The surface we were working on lay along one side of the acylphosphatase from Pseudothermotoga lettingae, where a helix, a loop and a beta strand came together. A nanobody covered this patch, which offered it exposed backbone to pair with, hydrophobic side chains to lean against and a few charges.

The target had this sequence: MQALFIKISGRVHGVGFRYFTYKLANKMKIKGYVRNAEDGSVEIHAEAPEEILVEFLKAVSIGPPMATVISVKYERVAGQNFTSFDIVP

The nanobody started out as: QWQLVESGGGLVQAGGSLRLSCTASGFNFRISILGWYRQTAGNEREWVALIDSDGTPYYADSVKGRFTISRDNAKNTVYLQMNSLKPEDTAVYYCTALVPNPARGEARRYWGQGTPVTVSS

Every structure and effect on binding here came from a prediction model, so take them as presumably sensible guesses rather than measurements. Residues were numbered sequentially along each chain, without an antibody numbering scheme.

In the starting model, the binder's CDR3 ran along the target strand, with Gly105, Ala107 and Arg109 making backbone hydrogen bonds to the target's Tyr74, Val72 and Ile70. The binder's Trp47, Leu50 and Tyr58 gathered around Ile62 on the target helix, while the binder's Glu44 and Asp54 formed salt bridges with the target's Arg11 and Lys58. Each candidate was built on, and compared with, the best design so far, which I'll call the baseline.

We began with L98H, in CDR3, which ranked far worse than the baseline. The leucine had rested against Ser61 on the target helix, and with histidine the model found no reliable placement for the nanobody. Perhaps a rigid, polar ring was a poor match for a space that held an aliphatic side chain.

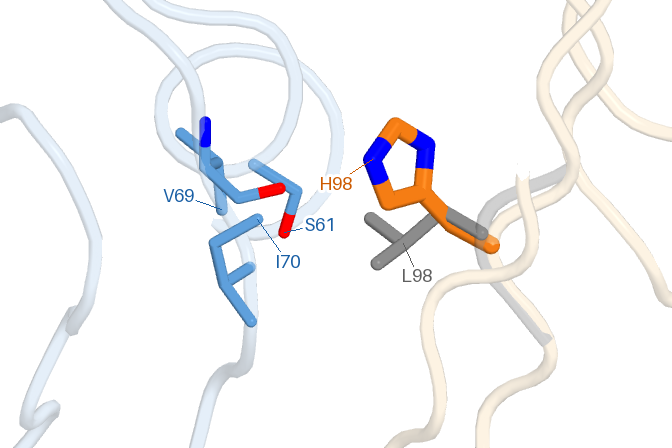
L98H is laid onto the baseline's pose, with the old side chain in gray, the new one in orange and the target's Ser61, Val69 and Ile70 in blue. Dashes in these pictures mark polar contacts in a single prediction; the text goes by what most predictions agree on, which may be fewer bonds.

The replacement Y58L, in CDR2, was predicted to bind much worse. The tyrosine had lain against the target's Ile62, and the leucine version yielded no trustworthy complex. Being hydrophobic was apparently not enough here, and the broad face of the ring may have mattered.

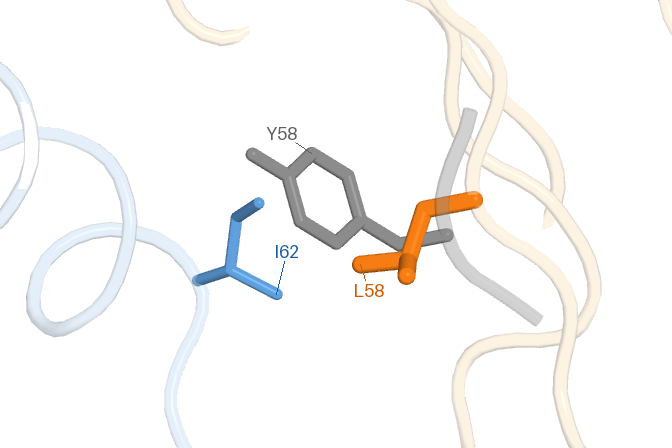
Y58L is shown beside the target's Ile62.

With Y58S, predicted affinity decreased. Serine only grazed the target's Ile62. The binder's Trp47 also lost its hydrogen bonds to the backbone of the target's Gly63 and Pro64, and the binder's Glu46 came away from the target's Met66. That suggested the tyrosine had helped seat the neighbouring framework against the target loop.

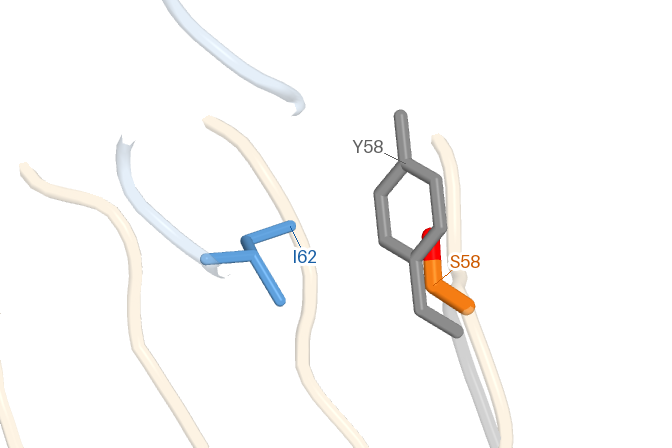
Y58S appears with the target's Ile62.

Next came G105I, in CDR3, which underperformed badly in silico. Glycine had paired its backbone with that of the target's Tyr74, whereas isoleucine left the binding mode uncertain. Glycine can adopt backbone angles that a beta-branched residue strongly resists, and the loop may have needed that freedom.

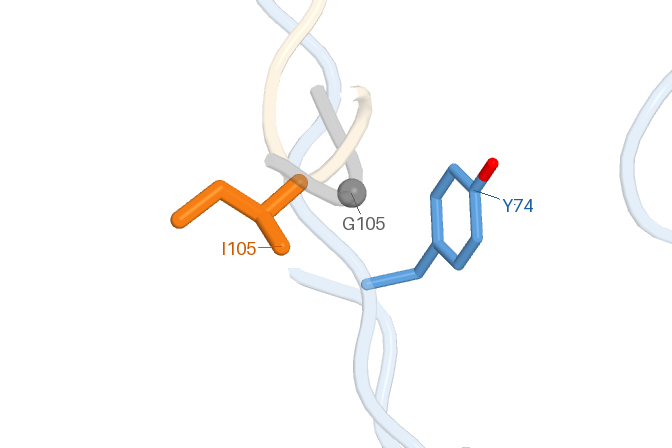
G105I is drawn next to the target's Tyr74.

P102T, also in CDR3, ranked about the same as the baseline and was not kept. Proline and threonine each just brushed the target's Tyr74, so this side chain probably contributed little to the interface.

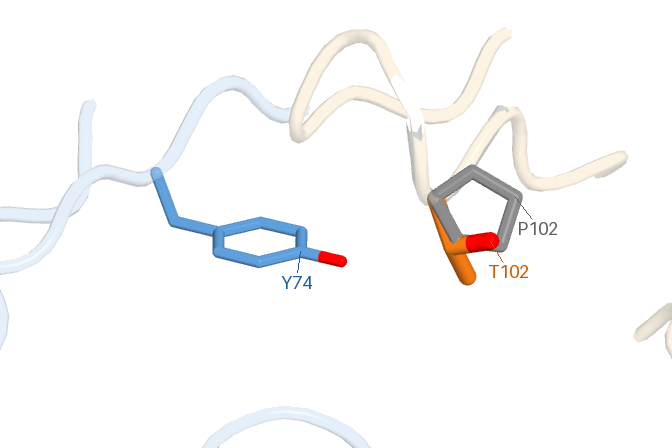
P102T is shown near the target's Tyr74.

For the candidate carrying L98Y, predicted affinity fell sharply. Where leucine had sat against the target's Ser61, tyrosine gave no dependable pose. Both rings tried here had now fared alike, which hinted that the space between the target's helix and strand could not accommodate their shape.

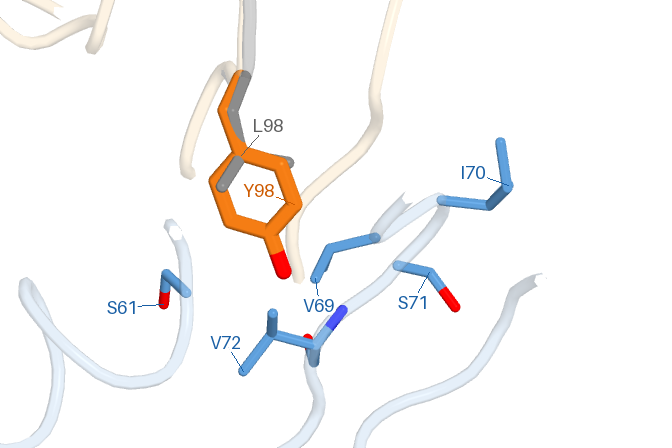
L98Y is laid onto the baseline's pose among the target's Ser61, Val69, Ile70, Ser71 and Val72.

A107M, in CDR3, was predicted to bind better and became the baseline. Alanine had offered only its backbone hydrogen bond to the target's Val72. Methionine kept that bond and reached across the target's Leu57, Val72 and Tyr74, a hydrophobic patch between helix and strand. Burying that patch plausibly outweighed a lost contact between the binder's Glu46 and the target's Met66.

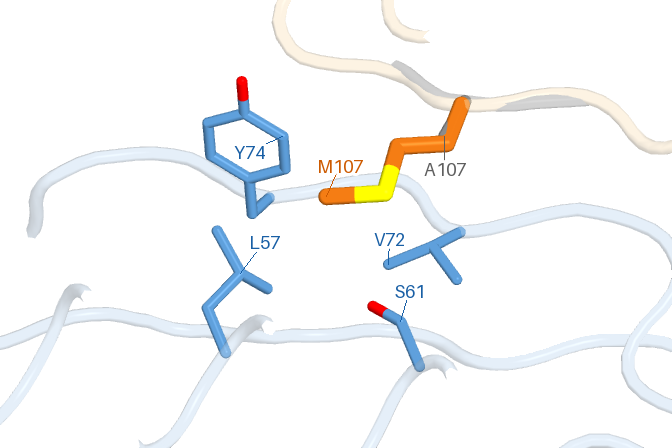
A107M is shown with the target's Leu57, Ser61, Val72 and Tyr74.

Against this new baseline, M107E ranked far worse. Methionine had covered the hydrophobic patch, but with glutamate the model could not settle on a complex. A carboxylate is costly to take out of water, and those nonpolar neighbours presumably gave it little in return.

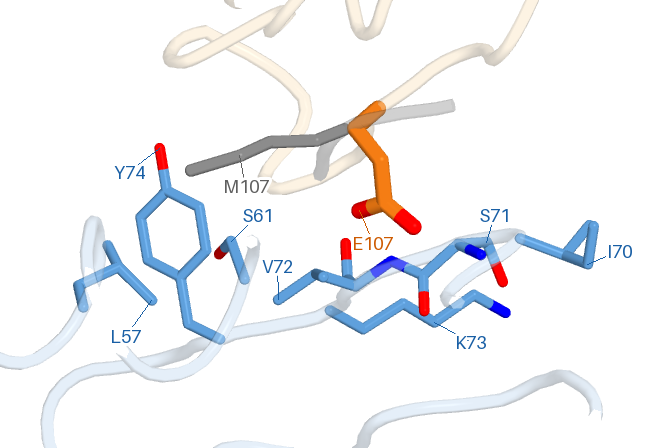
M107E is laid onto the baseline's pose beside the target's Leu57, Ser61 and the stretch from Ile70 to Tyr74.

G105R brought a large decrease in predicted affinity. Arginine preserved the backbone bond to the target's Tyr74 and added packing against it, and the binder's Arg109 gained contact with the target's Val69. However, the binder's Ile33 parted from the target's Ile62, and Trp47 of the binder lost its hydrogen bond to the target's Pro64. Giving up glycine may have strained the loop and shifted the fit elsewhere.

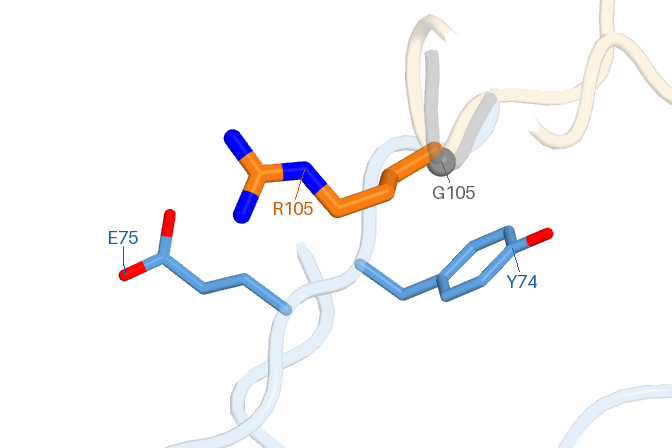
G105R is drawn with the target's Tyr74 and Glu75.

The M107Y candidate underperformed in silico. Tyrosine touched the same target residues as methionine, Leu57, Val72 and Tyr74, and retained the backbone bond, but the binder's Trp47 no longer bonded to the target's Pro64. The stiff, bulky ring may have been harder to fit without moving the rest of the nanobody.

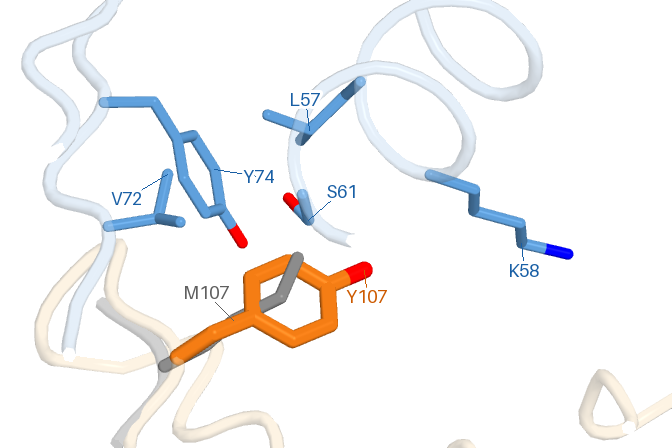
M107Y appears among the target's Leu57, Lys58, Ser61, Val72 and Tyr74.

With G105V, the nanobody was predicted to bind far worse. Valine held the backbone bond to the target's Tyr74 and also leaned on that residue, so the contacts did not explain the drop. Isoleucine, arginine and valine had all fared poorly here, which pointed toward a need for glycine's backbone freedom or its lack of bulk.

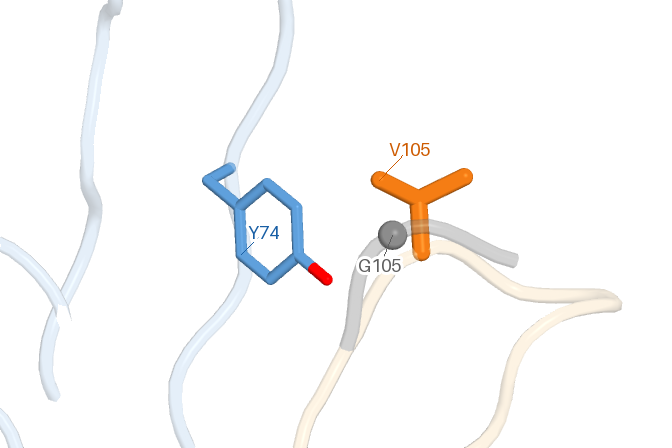
G105V is shown against the target's Tyr74.

Back in CDR2, Y58A ranked much worse. Alanine lost tyrosine's contact with the target's Ile62 and made no lasting one of its own. The binder's Trp47 let go of the target's Pro64, while the binder's Ile33 and Asp52 came against the target's Lys58. This again suggested a need for the ring, although the contacts left unclear why serine had cost less than alanine or leucine.

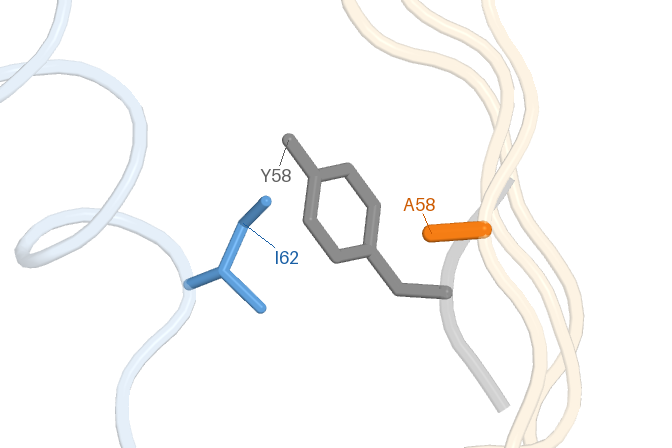
Y58A is drawn beside the target's Ile62.

M107L lowered predicted affinity. Leucine kept the backbone bond and the packing against the target's Val72 and Tyr74, but missed Leu57 on the target helix. It seemed that a hydrophobic residue also needed the shape to span the whole patch.

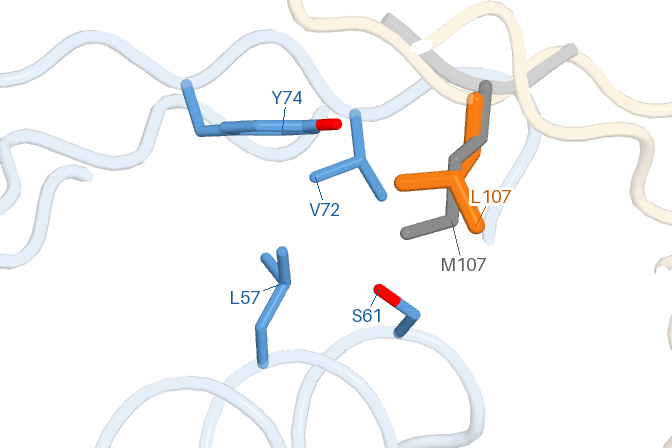
M107L is shown with the target's Leu57, Ser61, Val72 and Tyr74.

The CDR2 replacement S53G outperformed the baseline in silico and was carried forward alongside Met107. Serine had only skimmed the target's Lys58, and glycine had no consistent contact at all, so the contacts did not account for the gain. One possibility was that glycine let the loop turn more comfortably.

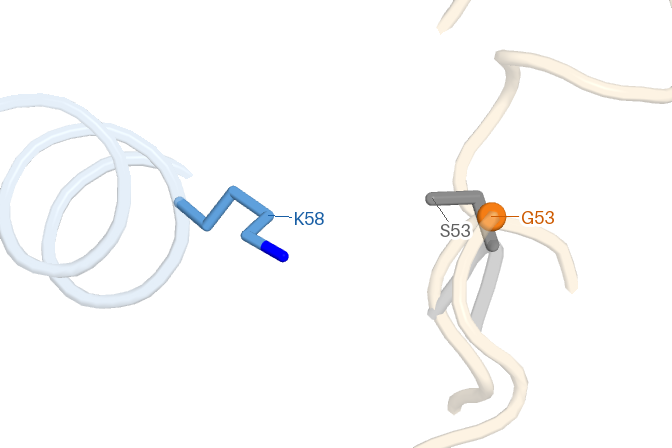
S53G appears near the target's Lys58.

In CDR3, R109I ranked far worse than the new baseline. Arginine had made hydrogen bonds to the backbone of the target's Val69 and Ile70 and had lain against Ile70. Isoleucine lost all of that and rested only on Val69. Elsewhere, the binder's Ile33 met the target's Lys58 and the binder's Trp47 bonded to the target's Gly63, but the binder's Asp52 drew close to the like charge of the target's Glu55. Losing the hydrogen bonds at this end of the strand was probably the main cost.

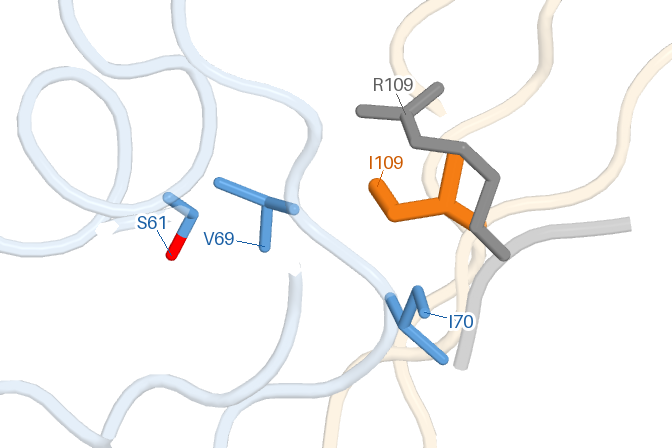
R109I is shown with the target's Ser61, Val69 and Ile70.

M107A, which restored the original residue, was predicted to bind worse. The backbone bond to the target's Val72 survived, but the packing against its Leu57, Val72 and Tyr74 vanished. Covering that patch apparently still mattered with Gly53 in the binder.

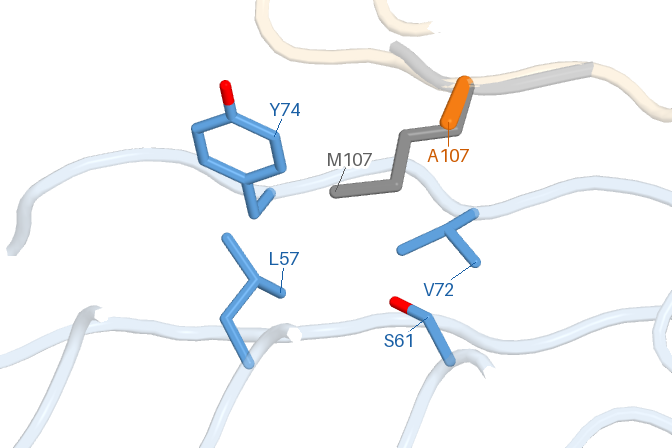
M107A is drawn with the target's Leu57, Ser61, Val72 and Tyr74.

With M107I, predicted affinity increased, and this candidate became the baseline. Like methionine, isoleucine covered the target's Leu57, Val72 and Tyr74 and held the backbone bond. The binder's Ile33 gained contact with the target's Lys58, while the binder's Trp47 slipped off the target's Pro64. The contacts alone did not clearly explain the gain, but isoleucine favors an extended backbone and has less flexibility to lose than methionine, which may have suited a segment paired with a strand.

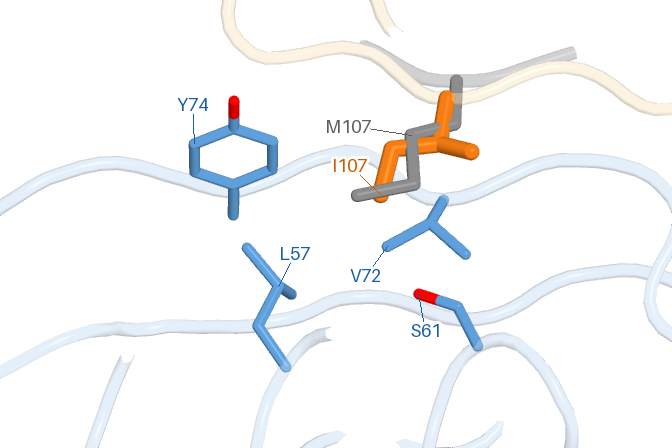
M107I appears among the target's Leu57, Ser61, Val72 and Tyr74.

The best design overall carried S53G+A107I relative to the start, and it ranked far better than the starting nanobody, with a confidently predicted interface.

Its sequence was: QWQLVESGGGLVQAGGSLRLSCTASGFNFRISILGWYRQTAGNEREWVALIDGDGTPYYADSVKGRFTISRDNAKNTVYLQMNSLKPEDTAVYYCTALVPNPARGEIRRYWGQGTPVTVSS

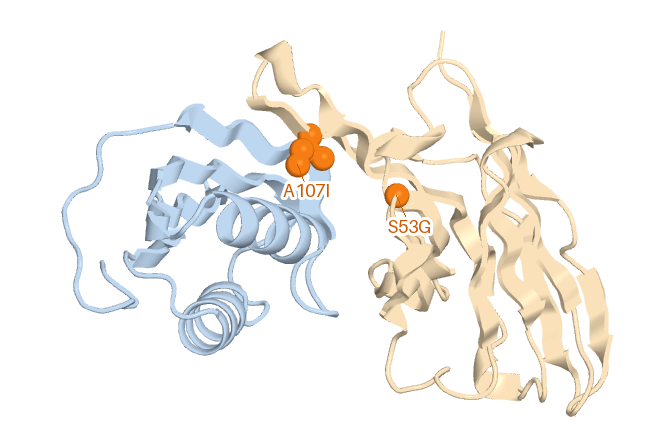
The whole final complex is shown with the target in pale blue, the binder in pale orange and the replacements S53G+A107I as orange spheres.

So what did this target want from a binder? The predictions favored a CDR3 paired with the target strand through the backbone of binder positions 105, 107 and 109. At 107 they favored a hydrophobic side chain spanning the target's Leu57, Val72 and Tyr74, with isoleucine ahead of methionine. They also preferred to keep the binder's Gly105, its Arg109 reaching the backbone of the target's Val69, its aliphatic Leu98 against the target's Ser61 and its aromatic Tyr58 against the target's Ile62. Glycine was preferred to serine at binder position 53, perhaps for loop shape. Around this core, the final model placed the binder's Glu44 against the target's Arg11, and the binder's Asp52 and Asp54 against the target's Lys58, although no candidate tested those salt bridges.

The predictions argued against rings at binder position 98, losing the ring at 58, adding bulk at 105 and trading the hydrogen bonds of 109 for a hydrophobic contact. At 107, they disfavored a bulky ring, side chains that missed the target's Leu57 and, most strongly, a negative charge.